User: The target is the bacterial vancomycin resistance protein VanB: MPEFRYLWAQALTRFNPADRARVQNIRLAVQKLDGRVILPGAVFSFNQAVGSRQAPDAGFEAAPVFTDKGRVRALGGGVCQVSSTLYAAALLTDLQVIERHAHAMPVPYLEPGLDATVSSVLDLKVKNPHLFAVQIRASVEERRLQVELWGEKPPSTRVRLSRFASRCVRDRMPALQVTVWRVYPNGRREKMSEDVYYLGR

The starting minibinder is: MSKSADELIREALDRTREAYEEFKRTGDLIAFGRSVYEIKTEMEKLLRESPEDLERFMKEMVSLLKKKFVPGIKDPEGL

This is the structural model for those sequences.
């Protein structure tokens, strides 16, 4: 039986516990995500693991989400915070990011560049390139959402992130251009993303 | 005569554009999300025998949604 004894990375984000429907959606997504194993060579799909937020009887509720026009309701509101927290943790490893999409605007729970939006069509996909398994652990405690990545073997490398952000104008709107790099101990750099976030107001 | 994969994809993308225009008028993000889910699910069934066409559809759908975006989600009150 594989034993996941080595912590590779973790990420933590916060949410408002008073948003009860949003908290329930976060808890449900965490329940579906926690304990998932990414086998050697396998690609993990967030949407496959957590399931559709739109499907009848999926159990997700309509909850407030944040927009440039205030809070609106969306089925499964809050689930993107779970995918974003997982992505933030995965960035700190050498797992391969196969698919990721930035939100169109900054989110309040992570620095721009570290988030990952999901929907019926947009997914977060992460490949385990190793010959041993990696496990996702997710939990909610009070107002904190934590995602950890654990391996059967110690991490072969420890990466750090280098994030660059600059203001610009895109589509005649104020925007933030953000590039994120993994930096390996030997100085090698891997560009993970290059995104534009609209700043609105 | 049955529709080609190209015709099915074009029609699905047109339906998505229509759903987005409806969303712009109504502000109903729940209805828009449901429409996108239904379109995607239908295309998964219609293209199940052609993985390459399904992959192409998904890439075009992603590109369309990112270009038109339905709004970025942001906490306006600093939660």
């Amino acid at each position: 039986m594989p034993e996941f004894r080595y912590l590779w990375a973790q990420a933590l984000t916060r949410f408002n516990p008073a948003d009860r429907a949003r908290v329930q959606n976060i808890r449900l997504a965490v329940q579906k995500l926690d304990g998932r194993v990414i086998l050697p060579g396998a690609v993990f799909s967030f949407n496959q693991a957590v399931g559709s937020r739109q499907a009848p009887d999926a159990g997700f509720e309509a909850a407030p989400v944040f927009t440039d026009k205030g809070r609106v309701r969306a089925l499964g509101g809050g689930v993107c915070q779970v995918s974003s927290t997982l992505y933030a943790a995965a960035l700190l490893t050498d797992l391969q990011v196969i698919e990721r999409h930035a939100h169109a605007m900054p989110v309040p729970y992570l620095e721009p560049g570290l988030d990952a939006t999901v929907s019926s069509v947009l997914d977060l996909k992460v490949k385990n390139p190793h010959l041993f398994a990696v496990q996702i652990r997710a939990s909610v405690e009070e107002r904190r959402l934590q995602v950890e990545l654990w391996g059967e073997k110690p991490p072969s490398t420890r990466v750090r992130l280098s994030r660059f952000a600059s203001r610009c104008v895109r589509d005649r709107m104020p925007a933030l251009q953000v590039t994120v790099w993994r930096v390996y101990p030997n100085g090698r750099r891997e560009k993970m993303s290059e995104d534009v976030y609209y700043l609105g107001r | 005569m049955s529709k080609s994969a190209d015709e099915l994809i074009r029609e699905a993308l047109d339906r998505t554009r229509e759903a987005y225009e409806e969303f712009k008028r109504t502000g109903d993000l729940i209805a828009f999300g449901r429409s996108v889910y239904e379109i995607k699910t239908e295309m998964e069934k219609l293209l199940r025998e052609s993985p390459e066409d399904l992959e192409r559809f998904m890439k075009e759908m992603v590109s369309l949604l990112k270009k038109k975006f339905v709004p970025g989600i942001k906490d306006p009150e600093g939660l």

Where does it sit?

Model: Its second helix lies against VanB's Ser52, Gln54, Ala55 and the Val72–Ala74 strand. Its third helix gathers around the target's Val121 and reaches His101, and its C-terminal stretch lies near the target's Phe66 and Ala104. Every structure and effect here is a computed prediction, with no binding measurements behind it.

User: Take the starting design as the baseline. What does p.Gly72Ile do? The binder's Gly72 only grazes VanB's Asp68.

Model: It is predicted to be neutral, so the baseline stays. The binder shifts and picks up a few contacts elsewhere, but the isoleucine merely brushes the target's Thr67 and Asp68, probably burying too little surface to matter.

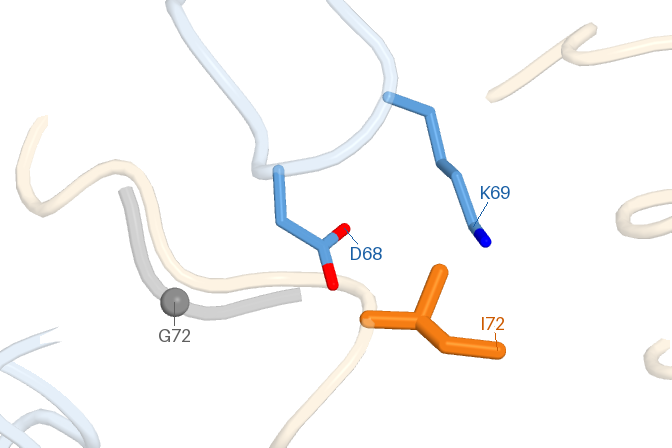
The p.Gly72Ile replacement near VanB's Asp68 and Lys69, with the old residue gray, the new one orange and target residues blue. In every panel, a dashed line is a polar contact in that particular model; some don't hold up in repeat predictions, and the text doesn't count them.

User: What about p.Gly33Ile, p.Val36Ala, p.Lys66Gly and p.Leu79Tyr together? Gly33 skims VanB's Gln54 and Ser120, Val36 skims its Ser120 and Val121, Lys66 hydrogen-bonds to its His101, and Leu79 has no consistent partner.

Model: This mutant comes out far behind in the prediction and is dropped. It cannot be placed reliably on the target, so there are no new contacts to interpret. Glycine removes a hydrogen-bonding side chain and tends to destabilize helices, but any of the four replacements could contribute.

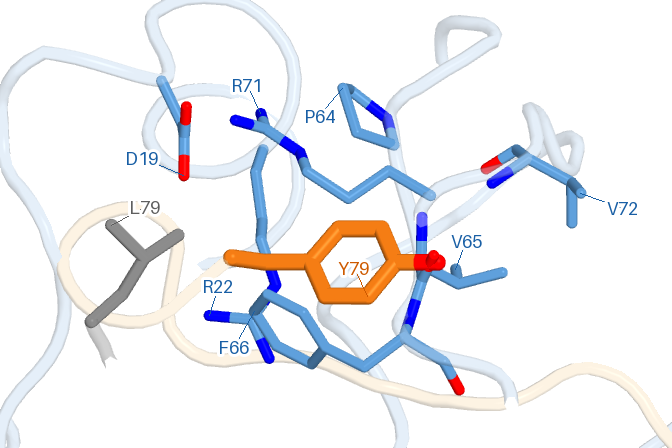
The p.Leu79Tyr replacement, overlaid on the baseline's pose, near VanB's Arg22, Val65 and Phe66.

User: And p.Val36Ala alone, given valine's light contact with the target's Ser120 and Val121?

Model: Predicted affinity falls, and the baseline is unchanged. The alanine grazes only VanB's Val121, and the binder repositions. Valine's two extra methyl groups may fill space beside that hydrophobic residue, or help support the binder's own fold.

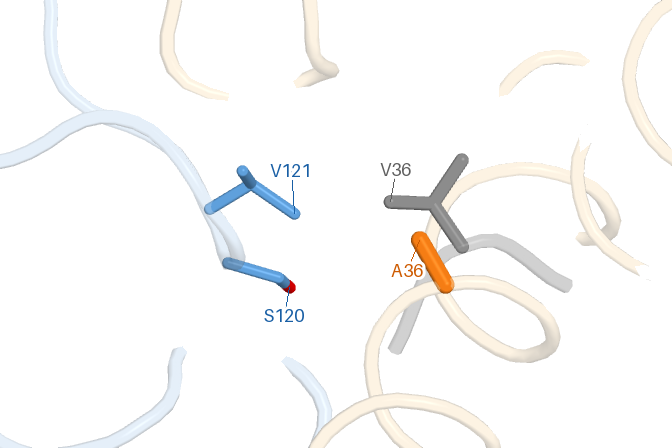
The p.Val36Ala replacement beside VanB's Ser120 and Val121.

User: How does a mutant with p.Ile30Asp, p.Lys40Arg, p.Phe69Met and p.Lys74Ile fare? Ile30 rests on VanB's Arg73 and Ala74, Lys40 on its Ser120 and Val121, and Phe69 on its Ala104. Lys74 brushes its Phe66, Met105 and Pro106.

Model: The combination is predicted to diminish binding and is set aside. In a shifted pose, Asp30 and Arg40 hydrogen-bond to the target backbone at Leu75 and Ser120, respectively, while Met69 and Ile74 find no lasting partners. The new bonds may not repay the lost nonpolar contact, especially as shielding aspartate from water is costly, though the four effects cannot be separated.

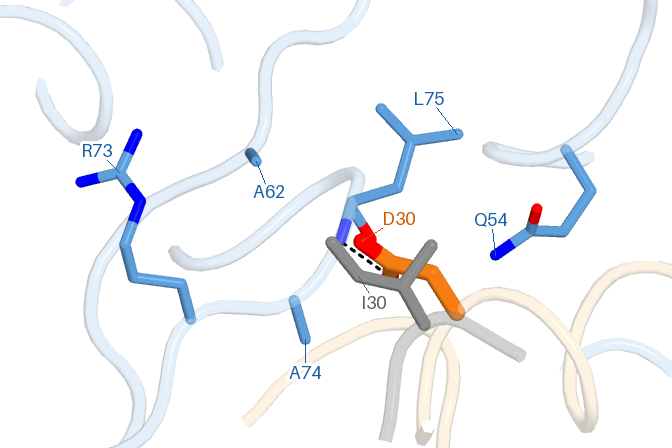
The p.Ile30Asp replacement near VanB's Arg73, Ala74 and Leu75.

User: Consider p.Tyr37Asp, p.Val62Tyr, p.Lys66Arg and p.Lys74Leu. Tyr37 covers VanB's Ser52, Gln54 and Ala55, and Val62 meets its Val121 and Leu122. Lys66 bonds to its His101, and Lys74 lightly touches its Phe66, Met105 and Pro106.

Model: They are predicted to be strongly deleterious, with no trustworthy binding arrangement, so none is kept. Exchanging a broad ring for a small charged group at 37 could strip away contact, and tyrosine at 62 could crowd its neighbors. Neither is tested alone.

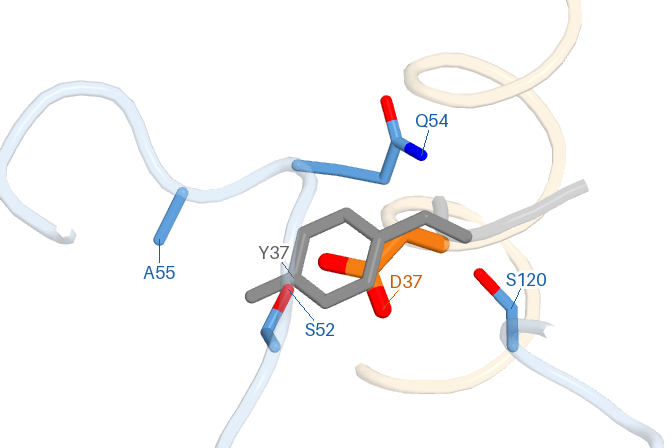
The p.Tyr37Asp replacement near VanB's Ser52, Gln54, Ala55 and Ser120.

User: What happens with p.Gly33Gln? That glycine in the second helix just skims the target's Gln54 and Ser120.

Model: Predicted affinity rises, and this mutant becomes the baseline. Gln33 lies against VanB's Gln54, Ala74 and Leu75 and hydrogen-bonds to the Leu75 backbone. As the binder resettles, its Arg34 also reaches Leu75, while its Lys40 leaves the target's Val121. Glutamine probably fills a gap left by glycine and gives the strand's backbone a polar partner. It also suits a helix better.

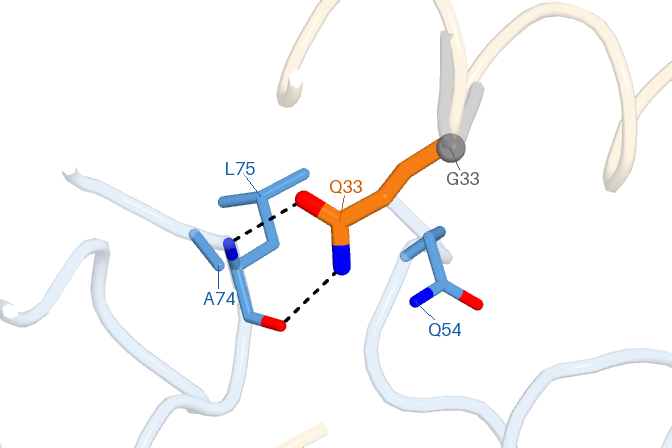
The p.Gly33Gln replacement beside VanB's Gln54, Ala74 and Leu75.

User: And p.Ile73Leu? In this baseline, the binder's Ile73 has no persistent contact with the target.

Model: The prediction shows essentially no change, so isoleucine stays. Leu73 settles against VanB's Thr67, and the binder's Asp75 and Leu79 reach the target's Thr117 and Val65, respectively. Why these additions bring no benefit is unclear.

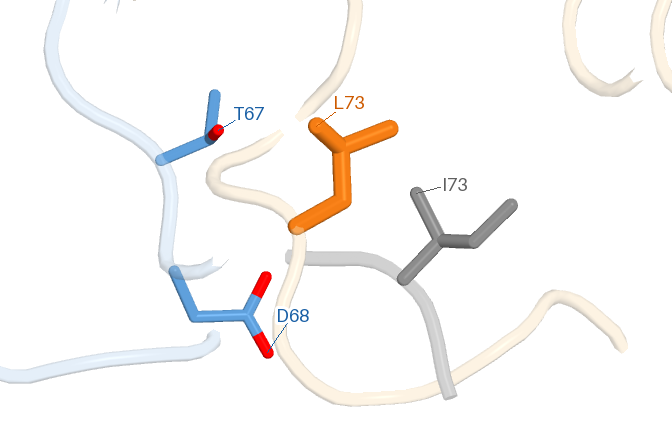
The p.Ile73Leu replacement near VanB's Thr67 and Asp68.

User: What about p.Glu77Asp, where the glutamate brushes VanB's Val65 and His103?

Model: That is predicted to be neutral and is not adopted. Aspartate keeps the charge on a shorter side chain and has no regular partner. The faint contacts it gives up probably contribute little.

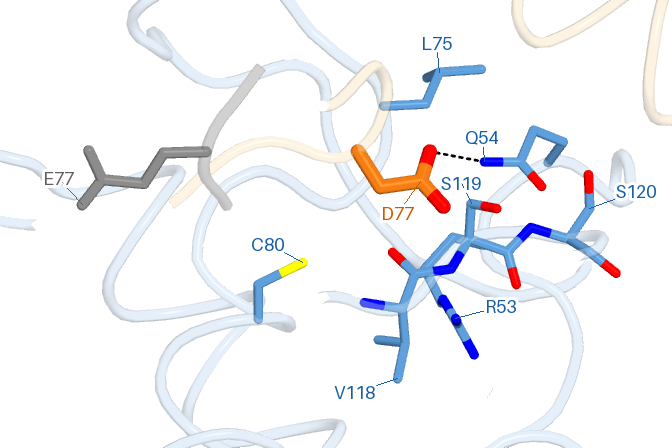
The p.Glu77Asp replacement with VanB's Cys80, Val118, Ser119 and Ser120.

User: Suppose we combine p.Gln33Ile, p.Lys74Arg, p.Gly78Met and p.Leu79Ser. Gln33 touches VanB's Gln54, Ala74 and Leu75, with that backbone bond, and Lys74 leans on its Met105. Gly78 grazes its Cys80 and His103, and Leu79 its Val79, Cys80 and Ser119.

Model: The mutant comes out behind in the prediction, and the baseline holds. Ile33 retains only the target's Gln54, and the binder's Leu29, Ile30 and Arg34 each lose a contact with the strand. Arg74 makes only glancing contacts. Met78 gains VanB's Phe66 and His103, and Ser79 hydrogen-bonds to its Arg22 and Phe66. Isoleucine's side chain cannot hydrogen-bond, so a looser hold on the strand plausibly outweighs the tail's gains.

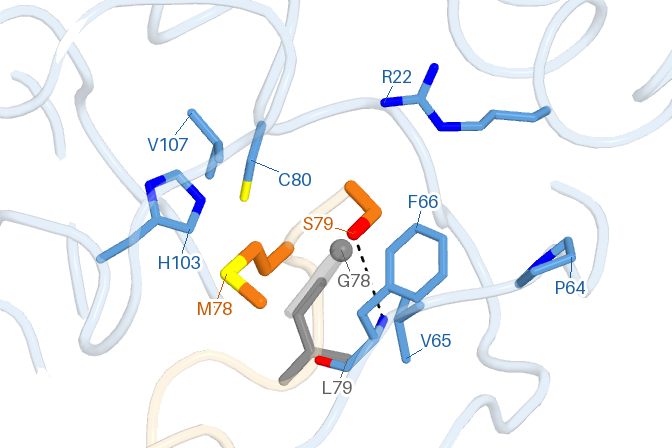
The p.Leu79Ser and p.Gly78Met replacements near VanB's Arg22, Phe66 and His103.

User: What does p.Leu79Phe do? The terminal leucine is only loosely in touch with the target's Val79, Cys80 and Ser119.

Model: Predicted affinity stays level, and leucine is retained. The binder shifts, and the ring finds no stable resting place on VanB. A chain end is often mobile, which may explain why added hydrophobic bulk achieves little.

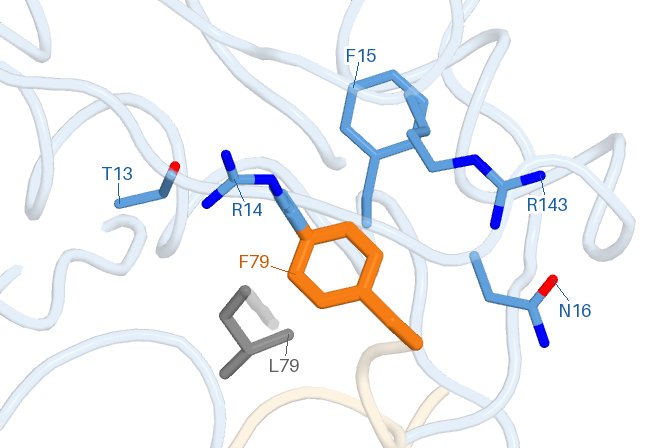
The p.Leu79Phe replacement with VanB's Arg14, Phe15 and Arg143.

User: And p.Glu77Asn, again replacing the glutamate that brushes VanB's Val65 and His103?

Model: It comes out about even in the prediction, leaving the baseline as it is. Asparagine skims the target's Cys80, Thr117, Val118 and Leu122. The negative charge here seems dispensable.

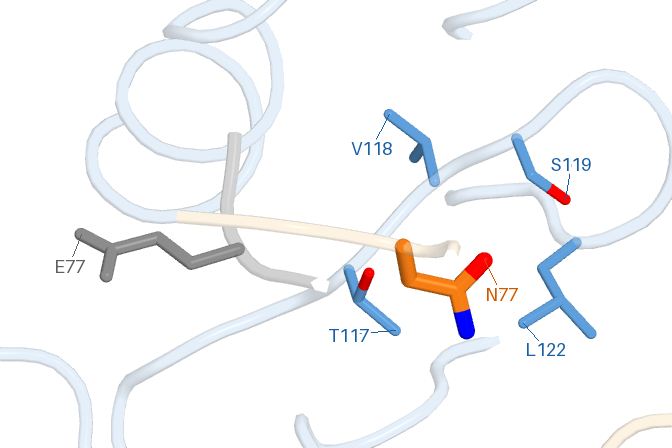
The p.Glu77Asn replacement near VanB's Thr117, Val118, Ser119 and Leu122.

User: How about p.Tyr37Trp, p.Leu54Arg, p.Asp75Asn and p.Pro76Gly? Tyr37 covers VanB's Ser52, Gln54 and Ala55, and Leu54 has no regular contact. Asp75 rests on the target's Ala104, and Pro76 grazes its Val65 and Thr67.

Model: This set is predicted to boost binding, and all four enter the baseline. Trp37 hydrogen-bonds to VanB's Ser52 and spreads across its Gln54, Ala55, Pro56 and Ser120. Arg54 has no steady partner, and Asn75 and Gly76 touch the target only lightly. The larger indole ring, with its NH donor, offers a plausible explanation, but no mutant isolates it.

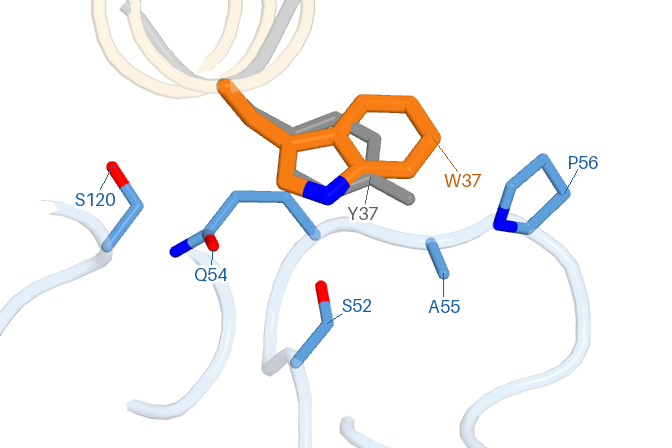
The p.Tyr37Trp replacement among VanB's Ser52, Gln54, Ala55, Pro56 and Ser120.

User: What comes of p.Leu29Met, p.Met61Lys, p.Gly76Ser and p.Glu77Asp? Leu29 sits on VanB's Val72 and Ala74, and Met61 on its Val121. Gly76 skims its Val65 and Thr67, and Glu77 its Val118 and Ser119.

Model: Predicted affinity falls sharply, so they are discarded. Met29 and Lys61 keep the same partners, and Ser76 remains peripheral. Asp77 forms a salt bridge with VanB's Arg22 and hydrogen-bonds to its backbone from Gly78 to Gln81. However, the binder's Trp37 loses the target's Ser52 and Ser120, and its Ile30 loses the target's Ala74. Those losses, or a charged lysine against hydrophobic Val121, may outweigh the new polar network.

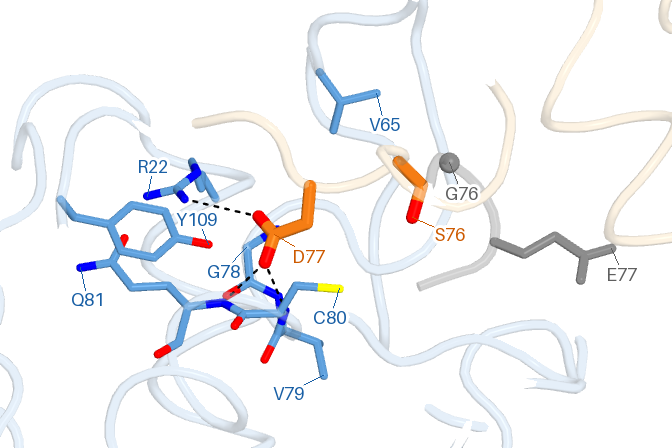
The p.Glu77Asp and p.Gly76Ser replacements near VanB's Arg22, Val65 and Gly78–Gln81.

User: What of p.Ile30Val, p.Val62Thr, p.Lys66Glu and p.Pro71Leu? Ile30 lies along VanB's Arg73–Leu75, and Val62 against its Val121 and Leu122. Lys66 bonds to its His101 and touches its Leu122, and Pro71 rests on its Met173 and Tyr198.

Model: The mutant comes out far behind in the prediction and is not retained. Val30 loses the target's Ala74, Thr62 trades nonpolar contact for a bond to its Val121 backbone, and Glu66 loses its His101. Leu71 only brushes VanB's Met173, and Trp37 leaves VanB's Ser120. The binder's Arg34 gains a bond to the target's Gln54 backbone, but weakening several patches at once probably costs more.

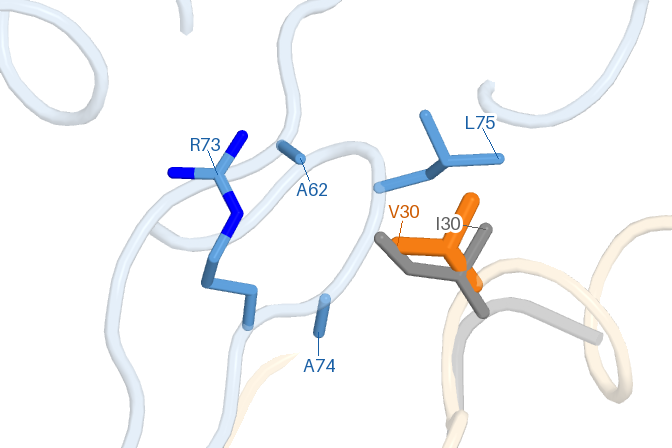
The p.Ile30Val replacement near VanB's Arg73, Ala74 and Leu75.

User: And p.Glu77Asp alone on this baseline, where glutamate skims the target's Val118 and Ser119?

Model: It is predicted to be neutral, and glutamate stays. Asp77 has no lasting partner, though the binder's Gly72 and Lys74 gain contacts with VanB's Asp68 and Met105, respectively. The polar network seen earlier does not recur, and that mutant's predicted decline probably involves its other replacements.

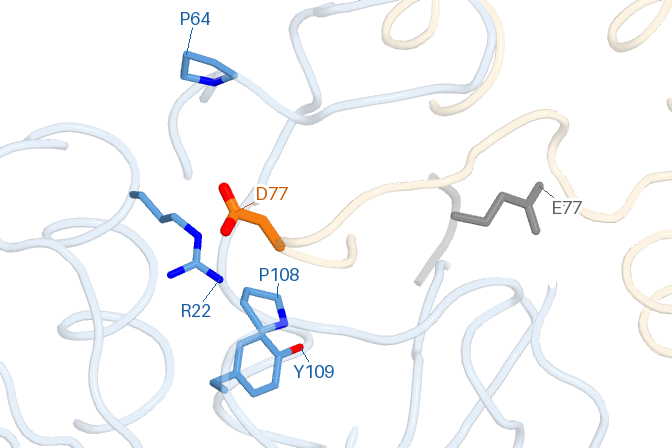
The p.Glu77Asp replacement with VanB's Arg22, Pro64, Pro108 and Tyr109.

User: Which design is best overall?

Model: The one carrying p.Gly33Gln, p.Tyr37Trp, p.Leu54Arg, p.Asp75Asn and p.Pro76Gly. It comes out far ahead of the start in the prediction, with a confidently modelled interface.

Its sequence is: MSKSADELIREALDRTREAYEEFKRTGDLIAFQRSVWEIKTEMEKLLRESPEDRERFMKEMVSLLKKKFVPGIKNGEGL

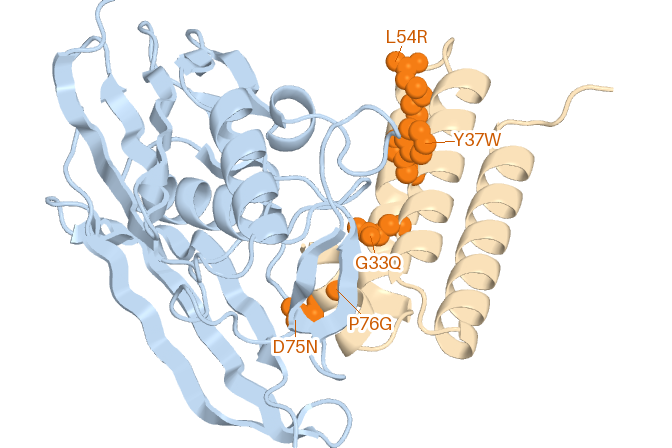
The final complex, with VanB pale blue, the binder pale orange and side chains that differ from the start as orange spheres.

User: So what does this target want from a binder?

Model: Along the second helix, the predictions favor hydrophobic Leu29 and Ile30 against VanB's Val72–Leu75 strand, and glutamine at 33 bonding to that strand's backbone. They prefer valine to alanine at 36. A large aromatic at 37 covers the target's Ser52 and Gln54–Pro56, though tryptophan's advantage appears only alongside other replacements.

On the third helix, the favored design surrounds VanB's Val121 with nonpolar Met58, Met61, Val62 and Leu65, and keeps Lys66 bonded to the target's His101. The binder's Pro71 adds contact with VanB's Met173 and Tyr198.

The predictions argue against shrinking these side chains, putting charge on the hydrophobic contacts or replacing Lys66, although most of that evidence comes from combined replacements. Single replacements at binder positions 72, 73, 77 and 79 make little predicted difference, so avoid pursuing tail contacts at the expense of the two main helices.